# Interface edits in a minibinder against an archaeal SCP2 domain-containing protein

The target was an SCP2 domain-containing protein from Archaea.

Target sequence: MAEFETLEDCLKEMERRYNETEKVRKKLSKFDDPIQMHFQDTDRNVLLLINKDQGIEIKDKTADESAPIKIEFTNEQVMLDLFNEEIGGVKAYSSGKIKIVEGNMRKLMRLRSLMF

Starting binder sequence: ELAEKLPEFFELAKEYLGDEDNPFVNEFYKLVMADAENGDFEDIEDDLEDVAEAVLEELRNQGDEELAEEYMEEVQEMKEEIAEILEEIEEEQ

Folding the sequences together gives this model.
Amino acid sequence: MAEFETLEDCLKEMERRYNETEKVRKKLSKFDDPIQMHFQDTDRNVLLLINKDQGIEIKDKTADESAPIKIEFTNEQVMLDLFNEEIGGVKAYSSGKIKIVEGNMRKLMRLRSLMF
Amino acid sequence: ELAEKLPEFFELAKEYLGDEDNPFVNEFYKLVMADAENGDFEDIEDDLEDVAEAVLEELRNQGDEELAEEYMEEVQEMKEEIAEILEEIEEEQ
């Protein structure tokens, strides 16, 4: 049973988790910064906007060079593997499949509740 | 004291992950210790919860359910001990 087959499937699930899970919203309530995700294999950019008053907005194929949080993924498959539970977040980071270009580990870990 | 317990918390994570130089744990540890040294305690409990959840999920992903249960019991005790220390610090301020 393949639950997540495309990056788009994962992005929809992030939105669902945010909208339906109070714990997730609470962990992200201090975020007011755009998050730039970049997938190196397809050169695809996804801009994530989170605000406790405005909610979540995920802009596919959208970049913001000034984003204070920038996360690099080796490929889109990393995201699929995370959502399908084929790889753990600790392993994905420690093996270099996820890199923090801008921001810090605390920022990445708060976002973790959308992806793991 | 907090300066002694926080290192122990992060060393437990590395012990259970089997990776003494785990960059995920080490990078998070540096952020938490810097906050503690500056008297910024507001994020520490949330940070510890994030570390514990991530490690637990990693152990379960590896199929090590018994190890995951052992970690959960030990890390919960450490979290409670640290929470008590943080409460005492808050009362002194």

All structures and outcomes described here were predicted by a model, and none was measured experimentally.

## 1. p.Asp47Glu

The first edit, p.Asp47Glu in helix 3, left the binder less likely to bind, by the model, than the starting parent. Asp47 had rested against target Arg106 and formed salt bridges with it and Arg110. Glutamate retained only the Arg106 bridge, and binder Glu27 lost its hydrogen bond to target Tyr93. With the charge unchanged, the extra length was the probable cause.

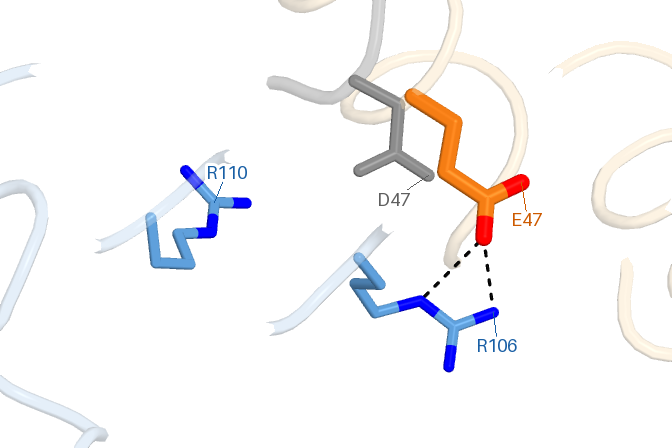
The p.Asp47Glu edit, with the old side chain in gray, the new one in orange, and target Arg106 and Arg110 in blue. Here and below, any dashes link polar atoms that lie close in one sampled model; some don't hold up in repeat predictions, and the text doesn't count them.

## 2. p.Phe24Leu

The calculation strongly favored p.Phe24Leu in helix 2, and this design became the parent. Leucine kept the phenylalanine's contacts with target Val90, Met105 and Met109 and added Tyr93. Binder Pro23 also reached that tyrosine, and binder Glu58 gained a hydrogen bond to the backbone of target Gly89. A smaller nonpolar side chain may have let the helix settle better on this hydrophobic patch.

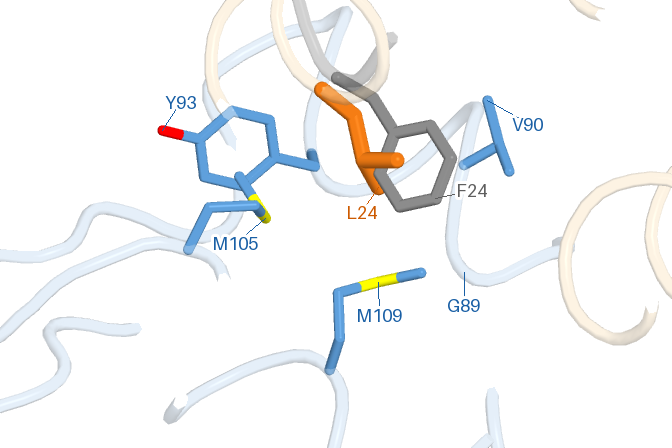
The p.Phe24Leu edit among target Val90, Tyr93, Met105 and Met109.

## 3. p.Glu57Met

With p.Glu57Met in helix 3, binding was about as likely as before, by the model, and the parent was retained. Methionine gave up the salt bridge to target Arg112 and found no lasting partner, while binder Asp50 gained a backbone hydrogen bond with that arginine. The bridge therefore appeared dispensable.

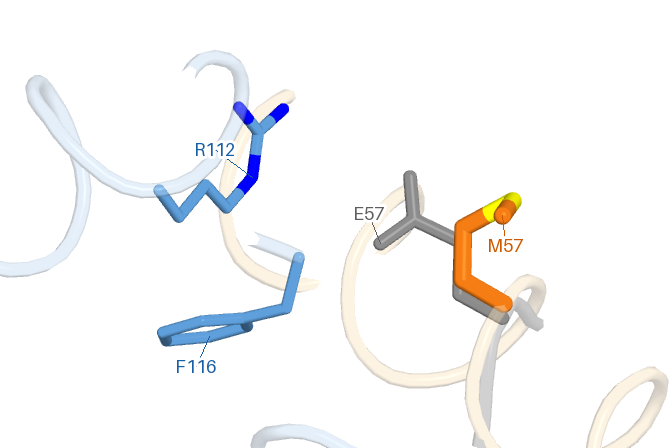
The p.Glu57Met edit with target Arg112 and Phe116.

## 4. p.Asn22Glu, p.Leu31Tyr and p.Asp35Arg

This step combined p.Asn22Glu in a loop with p.Leu31Tyr and p.Asp35Arg in helix 2, and was disfavored by the calculation. Binder Glu22 stayed peripheral, and Tyr31 covered target Asn104, Met105 and Arg106 as leucine had. Arg35, however, replaced a salt bridge to Arg106 with a nearby positive charge. Repulsion was a plausible cause, although that edit was not tested alone. The parent stood.

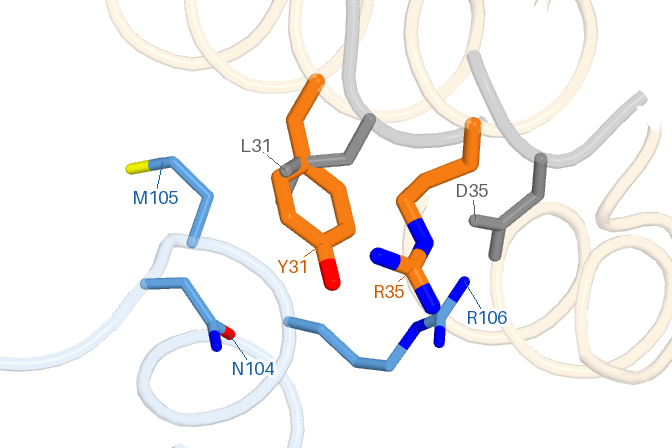
The p.Leu31Tyr and p.Asp35Arg edits with target Asn104, Met105 and Arg106.

## 5. p.Glu27Ile, p.Phe28Tyr and p.Asn61Lys

Together, p.Glu27Ile and p.Phe28Tyr in helix 2 and p.Asn61Lys in helix 3 made binding far less likely, by the model, and were dropped. The variant could not be placed reliably on the target. In the parent, Glu27 hydrogen-bonded to target Tyr93, Phe28 lay against target Met105, Arg106 and Met109, and Asn61 bonded to the target backbone at Glu85 and Gly88. Losing those bonds or burying a hydroxyl among methionines could have been costly.

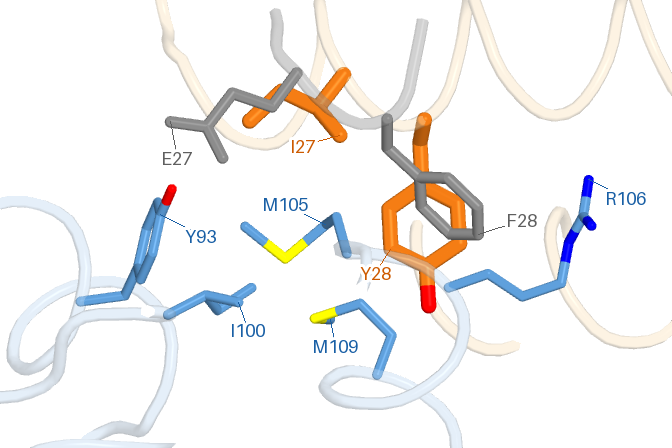
The p.Glu27Ile and p.Phe28Tyr edits with target Tyr93, Met105, Arg106 and Met109.

## 6. p.Leu24Tyr, p.Val32Ser and p.Val51His

The edits p.Leu24Tyr and p.Val32Ser in helix 2 and p.Val51His in helix 3 were heavily disfavored by the calculation and discarded. Binder Tyr24 met the same target residues as leucine, but Pro23 and Glu27 lost interactions with target Tyr93. Ser32 and His51 also lost the valines' glancing contacts with target Arg106 and Met109. A ring at position 24 may again have fitted poorly, though the polar replacements could also have disturbed the binder's own packing.

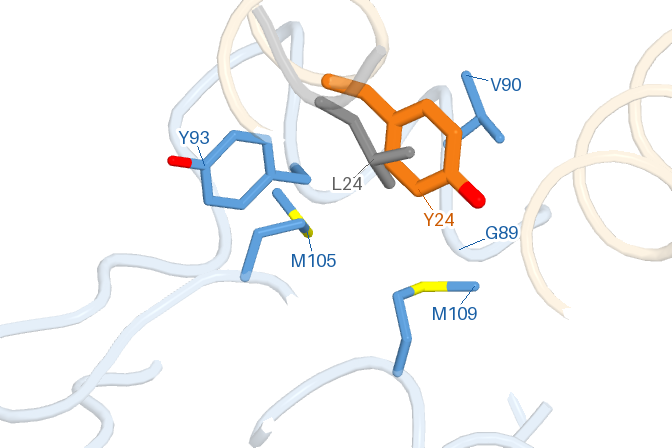
The p.Leu24Tyr edit among target Val90, Tyr93, Met105 and Met109.

## 7. p.Leu17Phe, p.Glu49Asp and p.Asp50Gln

A design with p.Leu17Phe in helix 1 and p.Glu49Asp and p.Asp50Gln in helix 3 was much less likely to bind, by the model, so the parent remained. Binder Phe17 still touched target Val90, while Asp49 lost marginal contacts with target Lys23 and Lys27. Asp50 had formed salt bridges with target Lys27, Arg110 and Arg112, of which glutamine engaged only Arg112, through a hydrogen bond. Removing the charge facing this basic cluster was the likeliest explanation, but was not isolated.

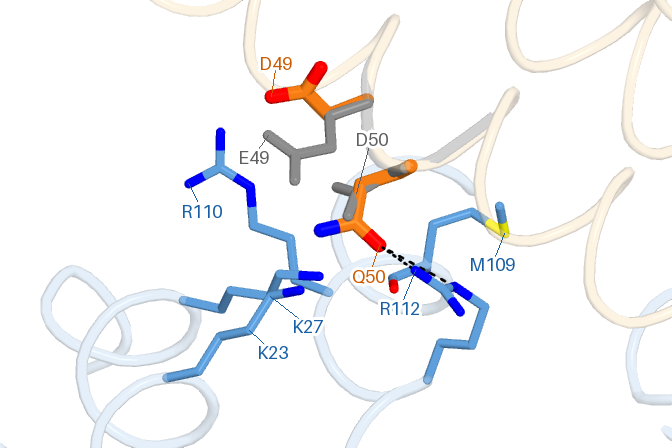
The p.Asp50Gln and p.Glu49Asp edits with target Lys23, Lys27, Arg110 and Arg112.

## 8. p.Glu57Lys

The helix 3 edit p.Glu57Lys was neither favored nor disfavored by the calculation, and was not kept. Lysine lost the bridge to target Arg112 and merely brushed target Glu85 and Phe116, while binder Asn61 lost its bonds to the target backbone. Tolerance of a reversed charge again suggested that position 57 needed no acid.

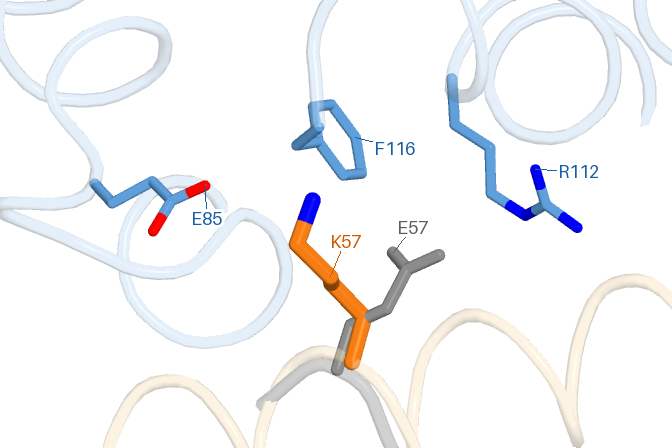
The p.Glu57Lys edit with target Glu85, Arg112 and Phe116.

## 9. p.Asn22Asp, p.Leu31Glu and p.Glu58Gln

Combining p.Asn22Asp in the loop, p.Leu31Glu in helix 2 and p.Glu58Gln in helix 3 gave a new parent, more likely to bind by the model. Binder Asp22 remained peripheral. Glu31 still lay against target Asn104 and Met105 and added hydrogen bonds to the backbone of Met105 and Arg106, which a leucine side chain cannot make. Gln58 preserved the bonds to the target backbone from Gly89 to Lys91 and added packing against Lys91. Binder Glu57 meanwhile moved from target Arg112 to Gly89 and Phe116. The new backbone bonds plausibly helped, but no edit could be credited alone.

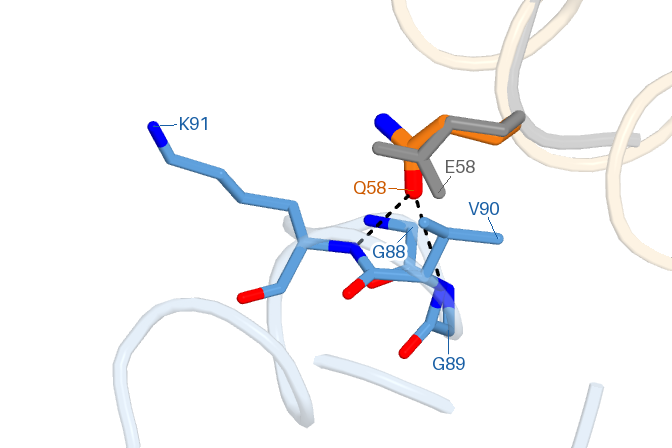
The p.Glu58Gln edit with target Gly88, Gly89, Val90 and Lys91.

## 10. p.Glu31Trp, p.Ala54Met and p.Glu57Tyr

This step introduced p.Glu31Trp in helix 2 with p.Ala54Met and p.Glu57Tyr in helix 3, and the calculation strongly disfavored it. No dependable arrangement of the complex emerged, and the parent was kept. Tryptophan could not reproduce the carboxylate bonds of binder Glu31, and methionine may have crowded the space where binder Ala54 had just reached target Val90, Met109 and Arg112.

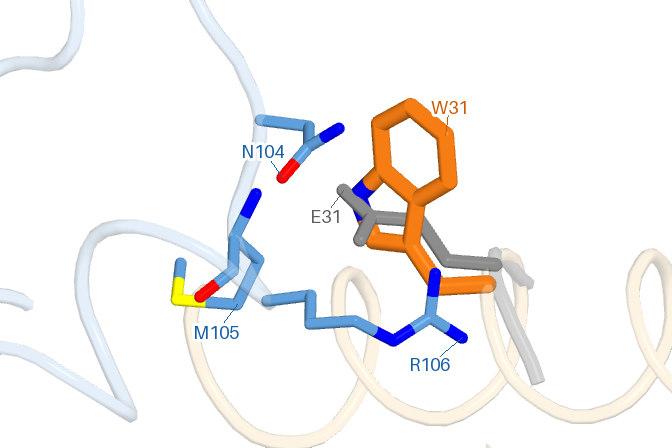
The p.Glu31Trp edit, overlaid on the parent's pose, with target Asn104, Met105 and Arg106.

## 11. p.Glu77Ser

In helix 4, p.Glu77Ser made no appreciable difference to the modelled likelihood of binding and was not adopted. Neither side chain had a persistent contact with the target, consistent with a position outside the interface.

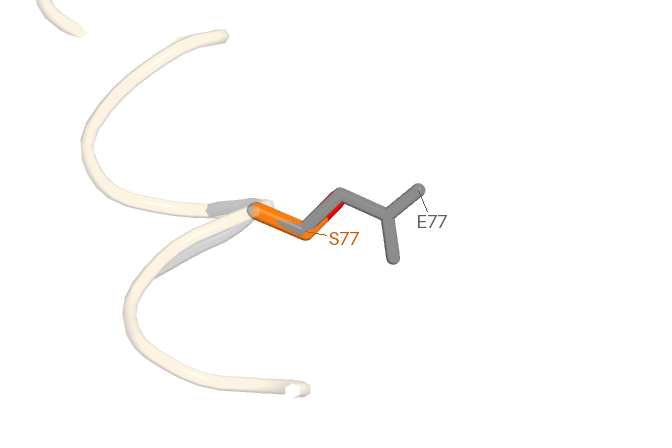
The p.Glu77Ser edit, with no target residue near enough to draw.

## 12. p.Glu31Ala, p.Asp47Glu and p.Gln58Arg

After p.Glu31Ala in helix 2 and p.Asp47Glu and p.Gln58Arg in helix 3, the design was far less likely to bind, by the model, and was set aside. Its placement was too uncertain to assign contacts. Alanine removed the backbone-binding group of binder Glu31, and Glu47 had already been disfavored alone. Arginine may also have been too long and too positive for the site of binder Gln58, beside target Lys91.

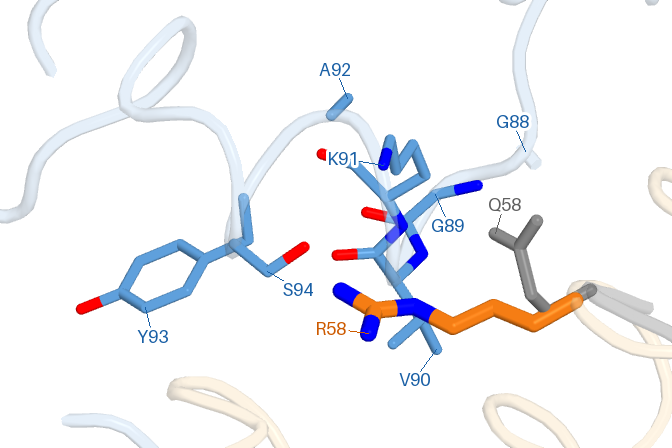
The p.Gln58Arg edit, overlaid on the parent's pose, with target Gly88 through Ser94.

## 13. p.Asp22Glu, p.Glu31Leu and p.Asn61Tyr

The combination of p.Asp22Glu in the loop, p.Glu31Leu in helix 2 and p.Asn61Tyr in helix 3 was sharply disfavored by the calculation, leaving the parent in place. Binder Tyr61 packed along target Glu85, Ile87 and Gly88, but Leu31 forfeited the bonds to the target backbone. Binder Glu20 and Asp21 paired with target Lys91, as in step 4, which also carried Glu22, while Pro23 left target Tyr93 and Ser94. A shifted loop may have compounded the loss at position 31.

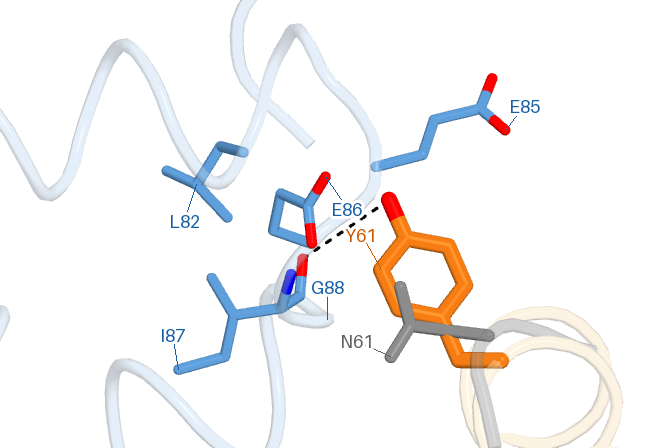
The p.Asn61Tyr edit with target Glu85, Glu86, Ile87 and Gly88.

## 14. p.Leu17Ile, p.Glu57Asn and p.Asn61Val

The edits p.Leu17Ile in helix 1 and p.Glu57Asn and p.Asn61Val in helix 3 were favored by the calculation and carried forward. Binder Ile17 stayed on target Val90, and Asn57 preserved the contacts with target Gly89 and Phe116. Val61 gave up hydrogen bonds to the target backbone but packed against Glu85, Ile87 and Gly88. A compact nonpolar group may have suited that target loop, although the contacts did not clearly explain the gain or assign it to one edit.

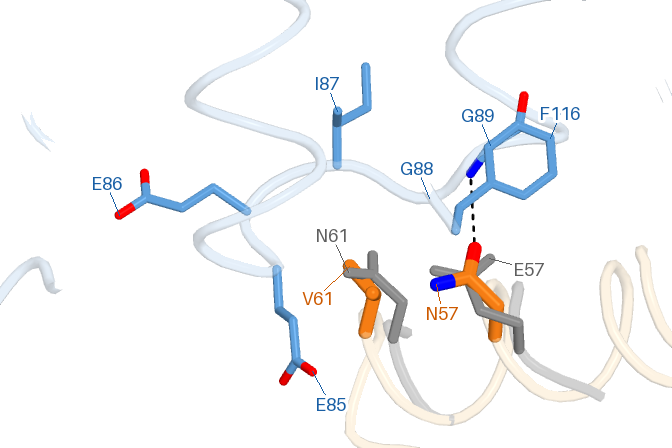
The p.Asn61Val and p.Glu57Asn edits with target Glu85 through Gly89 and Phe116.

## 15. p.Ala52Ile

With p.Ala52Ile in helix 3, the design was about as likely to bind, by the model, as the parent, which was retained. Neither alanine nor isoleucine engaged the target steadily, so the added bulk apparently offered the interface nothing.

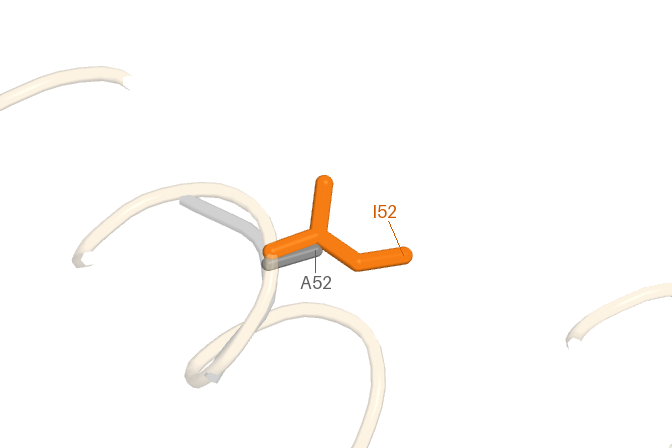
The p.Ala52Ile edit, with no target residue close enough to show.

## 16. p.Glu27Gln, p.Val51Leu and p.Gln62Asp

Adding p.Glu27Gln in helix 2 and p.Val51Leu and p.Gln62Asp in helix 3 left the calculation indifferent, and the edits were not kept. Binder Gln27 lost target Tyr93 but retained Met105, and Leu51, like valine, only grazed target Met109. Asp62 turned a faint contact with target Lys91 into a salt bridge. The gain and loss may have cancelled, or each may have mattered little.

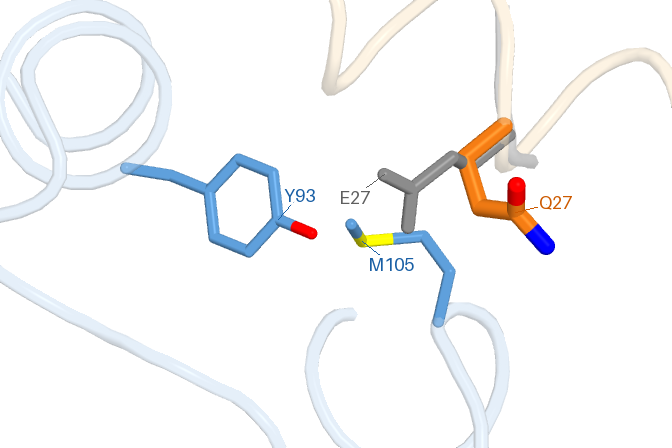
The p.Glu27Gln edit with target Tyr93 and Met105.

## The resulting design and the target's preferences

The best design came from step 14 and was far more likely to bind, by the model, than the starting binder. It carried p.Leu17Ile, p.Asn22Asp, p.Phe24Leu, p.Leu31Glu, p.Glu57Asn, p.Glu58Gln and p.Asn61Val.

Final binder sequence: ELAEKLPEFFELAKEYIGDEDDPLVNEFYKEVMADAENGDFEDIEDDLEDVAEAVLNQLRVQGDEELAEEYMEEVQEMKEEIAEILEEIEEEQ

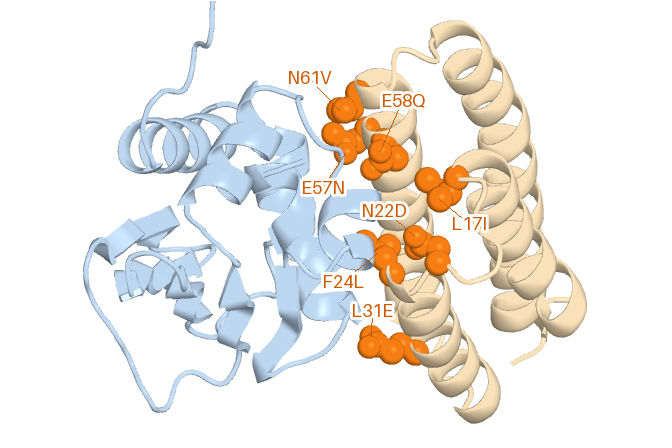
The whole final complex, with the target in pale blue, the binder in pale orange and side chains that differ from the start as orange spheres.

The predictions favored nonpolar cover for target Val90, Tyr93, Met105 and Met109, supplied by binder Ile17, Pro23, Leu24 and Phe28. Leucine in place of phenylalanine at position 24 was the only gain traced to a single edit. The favored designs also set acids against the target's basic surface, with binder Asp35, Asp47, Glu49, Asp50 and Glu53 facing target Lys23, Lys27, Arg106, Arg110 and Arg112. On evidence from combined edits, they offered hydrogen bonds to exposed target backbone through Glu31 and Gln58, and placed a compact Val61 against the target loop around Ile87. Binder position 57 accepted varied chemistry, and the edits at 52 and 77 mattered little.

The predictions argued against lengthening binder Asp47. Less certainly, because the edits came in groups, they also disfavored tyrosine at binder position 24, a positive charge at 35 or 58, a neutral residue at 50, added bulk at 54 and the removal of Glu31.